# Designing a minibinder against an FtsK gamma domain-containing protein

The target is an FtsK gamma domain-containing protein from the Bacillus cereus group, and the sequence used here may be a single domain of it.

Target sequence: MGDEFNDVRKINEDMNRLYKFAKQEVIEQQVASVSFLQRKFWIGYIMAYEMMGKIKRTIEETLSEMVQ

The binding site centres on a target loop, W42, I43 and G44, which offers both hydrophobic side chains and backbone groups for hydrogen bonding. Helices supply the rest, including I11, N12 and M15 in one stretch and R39, Y45, M47 and E50 on either side of the loop. The binder is a helical protein of 93 residues.

Starting design: PSAFELFMKLSERYGILTVADLKEVKKEEGAAEAFKYVAQNAKNMVAKMSTNDNVDKKDLKEALELLKIFEKISKNKSKEELAEIFEKGLKEV

Structure prediction before any mutation:
């Protein structure tokens, strides 16, 4: 049970790093392709689609704050 | 149900992998690499489950056990054996 808590925490830390890298790649490389995320991060279509959606919402929030 | 079948049921429940994802990776990378892809996505499943407040804790425990099983198989089996395991699992789902 103790090892399971450490395993879950480390896995979550890795996933958070993956999300940050995905967001950076979408912004810097101007990539909007779900298939790009699938291959870059070795995830399935559903996870890549959800990840792209989350990234796009974050970008939209940033742009909305700049305009109003 | 086999470990592979259980993994795919949980994958569908929590939006991790589909049968289509498995077929695509097998086509592009081969069956042995497709098994490694499954093992990597067992980690992704645990991560997604652990951030969901509504997750069934029984499912999370099963996902952790599946991850250990798949990592052991990946470490201890040859490329040919991994391909066999993947092909058998794909036929079951």
């Amino acid at each position: 049970m103790g090892d399971e808590f450490n395993d879950v925490r480390k896995i979550n830390e890795d996933m958070n790093r993956l999300y940050k890298f995905a967001k950076q790649e979408v912004i810097e490389q101007q990539v909007a392709s779900v298939s790009f995320l699938q291959r870059k991060f070795w995830i399935g279509y559903i996870m890549a689609y959800e990840m792209m959606g989350k990234i796009k919402r974050t970008i939209e929030e940033t742009l909305s704050e700049m305009v109003q | 149900p086999s470990a592979f079948e259980l993994f795919m049921k949980l994958s569908e429940r929590y939006g991790i992998l589909t049968v289509a994802d498995l077929k695509e990776v097998k086509k592009e990378e081969g069956a042995a690499e497709a098994f490694k892809y499954v093992a990597q996505n067992a980690k992704n499943m645990v991560a997604k489950m652990s951030t969901n407040d509504n997750v069934d804790k029984k499912d999370l425990k099963e996902a952790l056990e599946l991850l250990k099983i798949f990592e052991k198989i990946s470490k201890n089996k040859s490329k040919e054996e991994l391909a066999e395991i993947f092909e058998k699992g794909l036929k079951e789902v």

All structures and outcomes described here come from computation, and none has been measured. Each variant makes a few replacements in the working design, the best binder so far, and is judged against it.

## Around the loop and its neighbouring helices

What happens when the starting binder takes D21E, K36E and S50V?

Result: The variant is predicted to diminish binding greatly. In the starting design, D21 rests against target G44 and hydrogen-bonds to the backbone of target Y45, K36 lies on target W42, and S50 hydrogen-bonds to target N12. Valine cannot make that last bond, and the longer glutamate may misplace the carboxylate at 21. The variant cannot be placed reliably on the target, so these remain inferences.

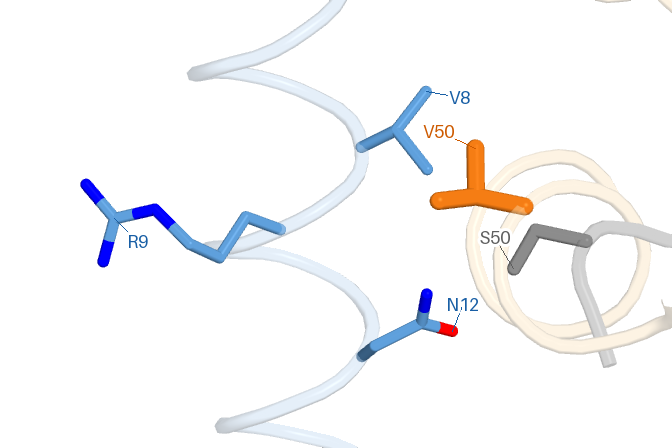
S50V near target V8, R9 and N12, overlaid on the earlier design's pose, with the old side chain gray, the new one orange and target residues blue. Each close-up shows one of several predicted models, with close polar atoms joined by dashes; some don't hold up in repeat predictions, and the text doesn't count them.

How does the binder fare with L17V and L67Y?

Result: This pair is predicted to boost binding, and both replacements enter the working design. L67 only grazes target I11, whereas the larger tyrosine packs against it. Position 17 brushes target G44 before and after. Binder K43 also gains contact with target I11 and a salt bridge to target D14, and binder N44 bonds to the backbone of target W42. Better cover for the hydrophobic I11 is a plausible reason, though neither replacement is tested alone.

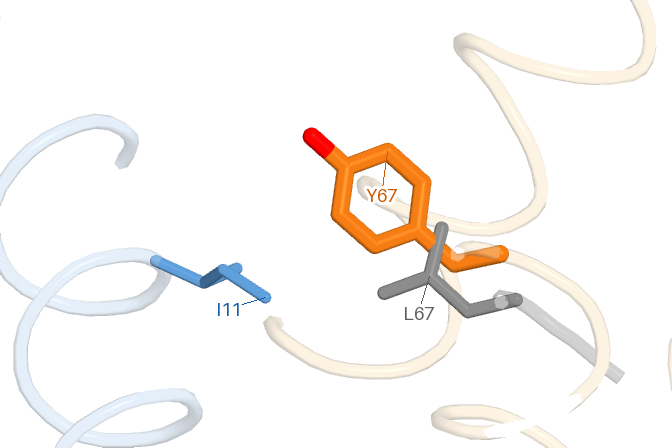
L67Y beside target I11.

What follows from E33R, Q40K and T51H together?

Result: They are predicted to be tolerated, with no clear change, and the working design stays as it is. R33 lies more fully against target W42 than the glutamate does, K40 keeps the glutamine's contact with that ring, and H51 settles against target N12. Binder N44, however, loses its backbone hydrogen bond, so gains and losses may cancel.

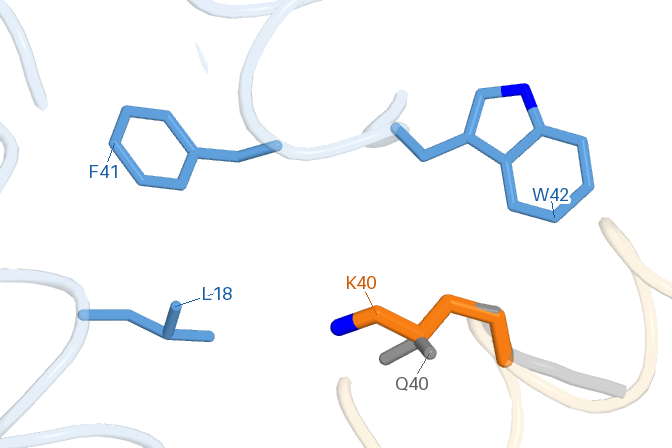
Q40K with target L18, F41 and W42.

## Target M47 and the loop backbone

What do I16V and D21W do?

Result: The pair is expected to hurt badly. I16, in a binder loop, packs against target M47, and the shorter valine no longer holds that contact. W21 lies on target I43 and G44 but lacks the aspartate's hydrogen bond to the backbone of target Y45. Added hydrophobic bulk apparently does not make up for the lost contacts.

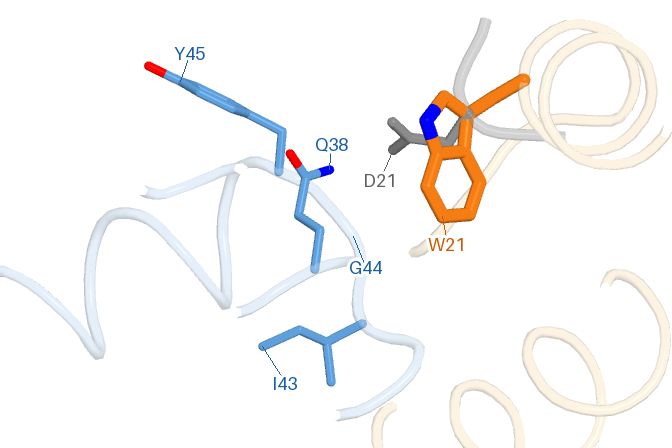
D21W among target Q38, I43, G44 and Y45.

Suppose the replacements are I16L, N41A and K68F. What then?

Result: This set is predicted to be very damaging. Each position has a partner in the working design: I16 meets target M47, N41 hydrogen-bonds to the backbone of target W42, and K68 forms a salt bridge with target D7. Alanine and phenylalanine side chains cannot supply those polar interactions. No dependable bound arrangement emerges, and the blame cannot be divided among the three.

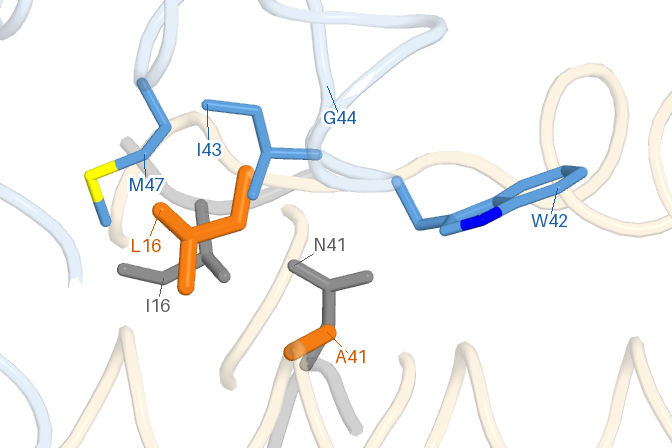
I16L and N41A with target W42, I43, G44 and M47.

And if I16L is paired with G15F?

Result: Binding is predicted to diminish sharply, and the binder's position on the target becomes uncertain. G15 only skims target I46 and M47, but a phenylalanine there may crowd them or alter the binder's loop. Leucine, branched differently from isoleucine, may also fit target M47 less well.

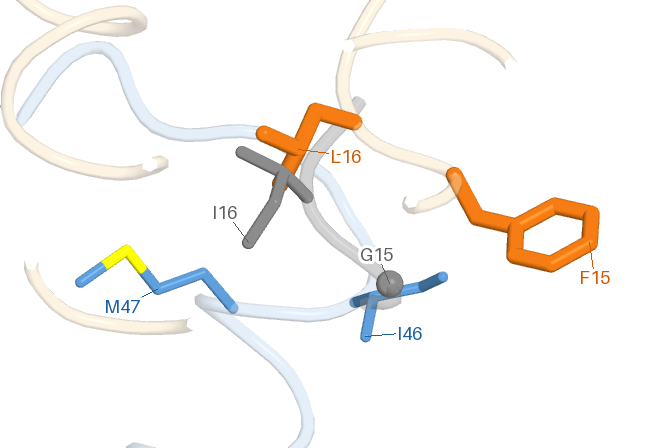
I16L and G15F next to target I46 and M47.

What is the effect of A3L with N41Q?

Result: The combination is predicted to be very harmful, and it yields no trustworthy model of the complex. A3 has no lasting contact with the target, so suspicion falls on N41, whose amide bonds to the backbone of target W42. Glutamine carries the same group one carbon farther out, which may disturb the fit, although L3 could also affect the binder's own fold.

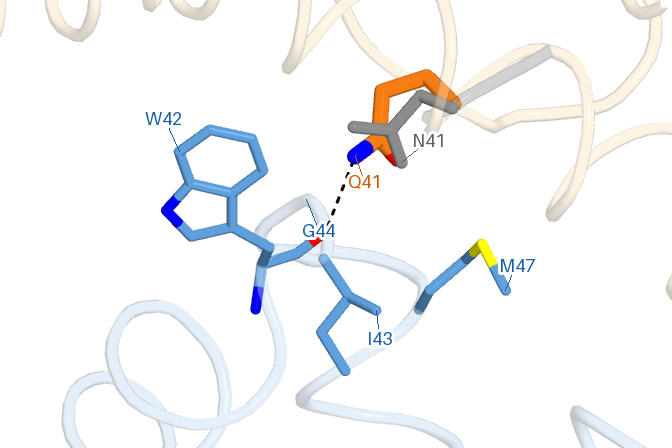
N41Q near target W42, I43, G44 and M47.

How does N41Q behave alongside Y37F and T51V?

Result: This variant is also expected to hurt a great deal. Q41 does keep the bond to the backbone of target W42, so making that bond is not enough. F37 packs against the target loop but has no hydroxyl to bond to the I43 backbone, and position 51 still just grazes target N12. Binder N44 loses its contacts with target M15 and W42, which suggests a wider disturbance along the binder's third helix.

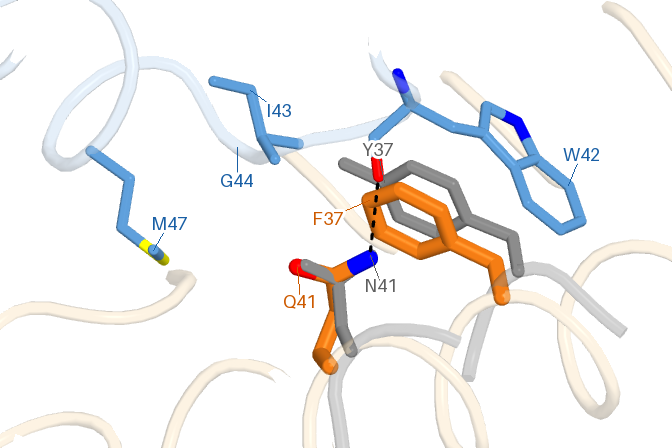
Y37F and N41Q against target W42, I43, G44 and M47.

What about two aromatic replacements, I16F and L64Y?

Result: They are predicted to be severely damaging. In the working design I16 sits on target M47, and L64, in the fourth helix, lies against target E4 and D7. Either ring may be too large for its space, but the modelled complex is too uncertain to show which.

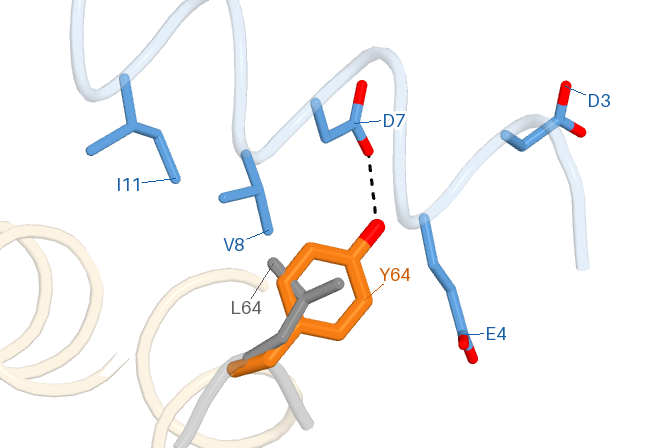
L64Y with target E4, D7, V8 and I11.

## Target W42, R39 and the margins of the interface

Where do E24R, Q40F and D56E take the design?

Result: Together they are predicted to be advantageous, and all three join the working design. F40 keeps the contact with target W42 and adds target L18, a hydrophobic pair that should suit an aromatic ring. Binder E29 now packs against and hydrogen-bonds to target W42, and binder D21 gains a bond to target Q38. Position 56 stays off the interface. R24 brings a positive charge close to target R39, which is normally unfavorable, so a gain for the set need not mean that each member helps.

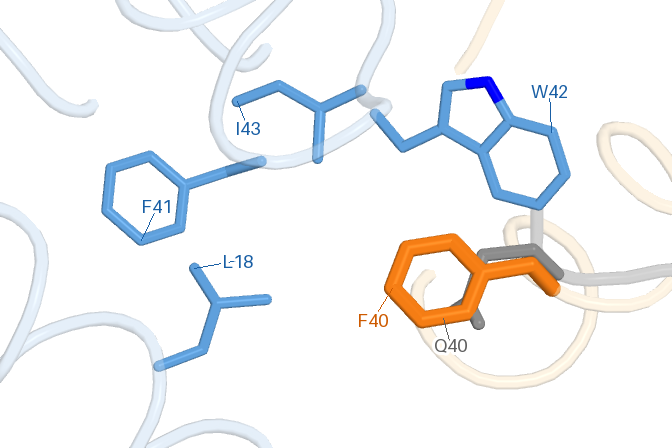
Q40F among target L18, F41, W42 and I43.

What comes of combining Y37F with L60F?

Result: This pair is predicted to diminish binding. F37 still lies on target W42 and I43, but the tyrosine's hydrogen bonds to the backbone of target I43 and G44 are gone. F60 makes a new contact with target V8, while binder K68 loses its salt bridge to target D7. Both variants containing Y37F fare poorly, which suggests that the hydroxyl matters.

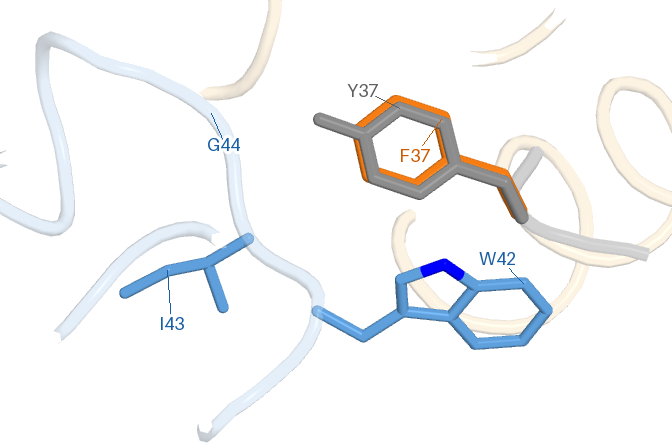
Y37F beside target W42, I43 and G44.

How does the design respond to R13K and E65R?

Result: The two are expected to hurt. Position 13, in the binder's first helix, and position 65, in its fourth, make no persistent contact with the target before or after. The contacts do not explain this outcome.

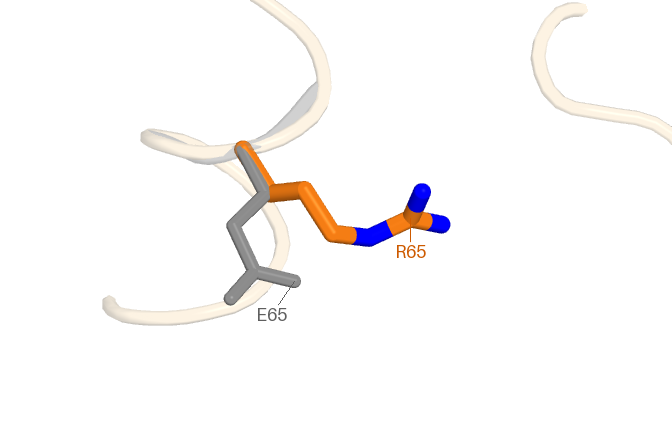
E65R, with no target residue close enough to be drawn.

What happens with E28D, Y37D and F40H?

Result: The trio is predicted to be highly harmful, leaving no reliable placement on the target. In the working design, E28 pairs with target R39, Y37 holds the target loop, and F40 covers target L18 and W42. Aspartate has less reach at 28 and replaces a ring with a charge at 37, while histidine is more polar than phenylalanine. Any of these could contribute.

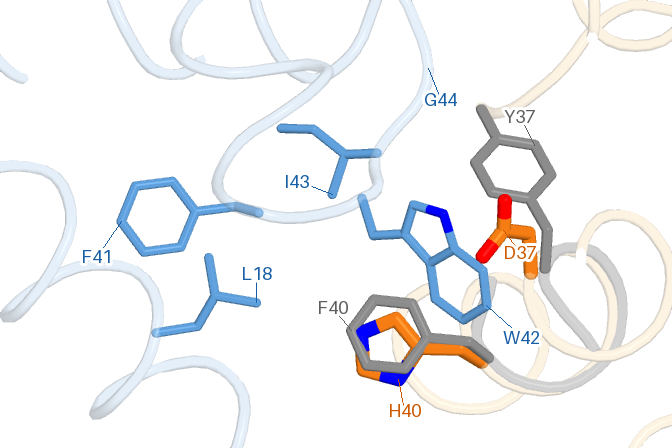
Y37D and F40H overlaid on the earlier design's pose, with target L18, F41, W42, I43 and G44.

What if two side chains in the second helix are shortened, through D21S and E28D?

Result: A large drop in binding is predicted. S21 keeps none of the aspartate's contacts with target Q38, G44 and Y45. D28 retains the negative charge but loses the salt bridge to target R39, so length seems to matter as well as charge. Binder E29 also lets go of target W42, and binder Y37 loses its bond to target I43.

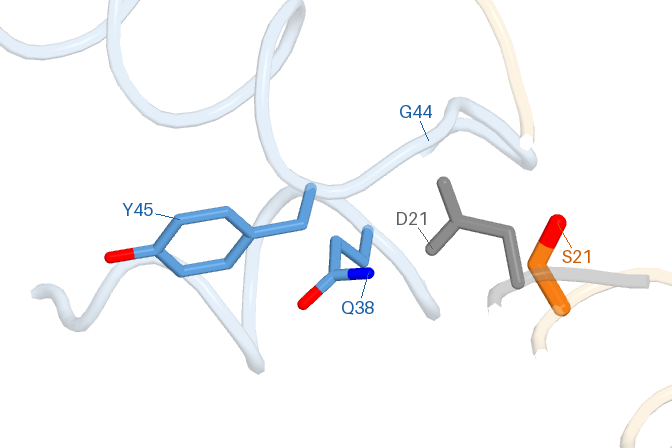
D21S near target Q38, G44 and Y45.

How do the charge reversals R24E and E71K turn out?

Result: They are predicted to be harmful. Restoring glutamate at 24 removes the like charge beside target R39, yet E24 forms no stable contact of its own, and position 71 has none either way. Meanwhile binder E28 loses its salt bridge to target R39, and binder D21 its bond to target Q38. Perhaps R24 helps position these acidic neighbours, though E71K cannot be excluded as the cause.

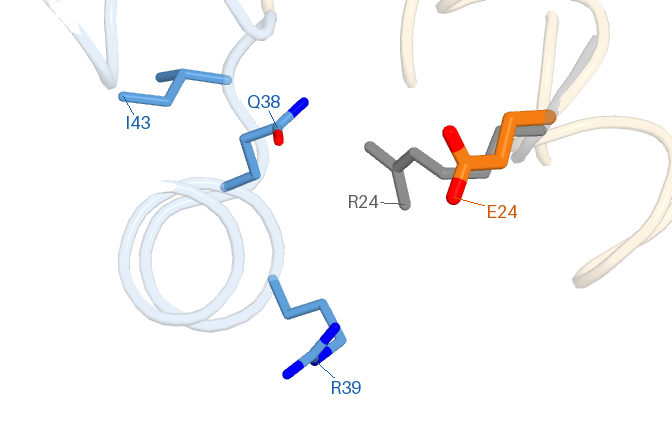
R24E with target Q38, R39 and I43.

What does E65R do when it comes with K26E?

Result: This pair is expected to help, and both replacements enter the working design. Neither position holds a contact with the target, so the interface offers no explanation. E65R also appears in the unfavorable variant with R13K, made from the same design, so the accompanying replacement matters and the effect of E65R alone is unknown.

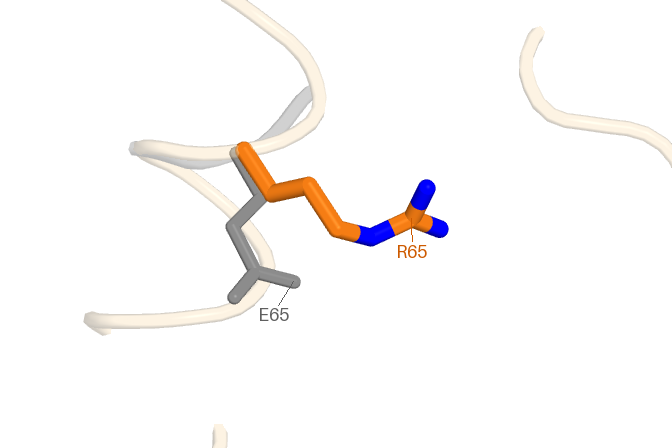
E65R, with no target residue near enough to appear.

## The interface as a whole

The best design overall carries L17V, E24R, K26E, Q40F, D56E, E65R and L67Y. It is predicted to bind far better than the starting design, and its interface is modelled with confidence.

Final design: PSAFELFMKLSERYGIVTVADLKRVEKEEGAAEAFKYVAFNAKNMVAKMSTNDNVEKKDLKEALRLYKIFEKISKNKSKEELAEIFEKGLKEV

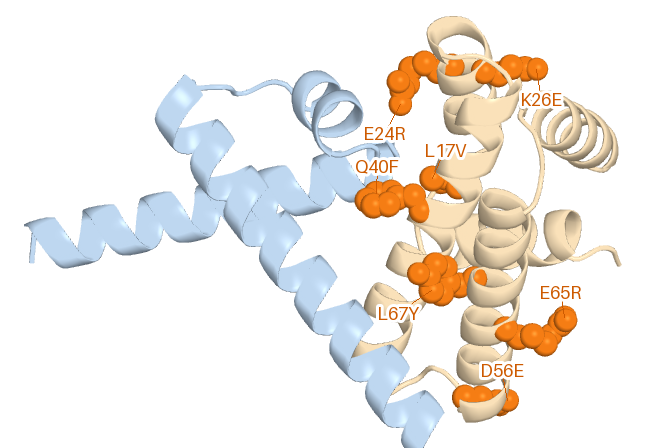
The whole final complex, with the target pale blue, the binder pale orange and side chains that differ from the start as orange spheres.

What, then, does this target want from a binder? The predictions favor surrounding target W42, here with binder E29, K36 and the aromatic Y37 and F40, while hydrogen-bonding to the nearby target backbone through aspartate at 21, tyrosine at 37 and asparagine at 41. They also favor isoleucine at 16 against target M47 and a glutamate at 28 that reaches target R39.

Along the target's helical stretch from E4 to M15, the favored design covers I11 with binder K43, V46 and Y67, and M15 with binder N44 and A47. Binder S50 offers a hydroxyl to target N12, and binder lysines 43, 48 and 68 pair with target D14, E50 and D7, respectively.

The predictions argue against changing side-chain length at binder positions 21, 28 and 41, removing the hydroxyl at 37, or reshaping position 16, even by replacements that look conservative. Because every variant carries several replacements, each of these preferences is an inference.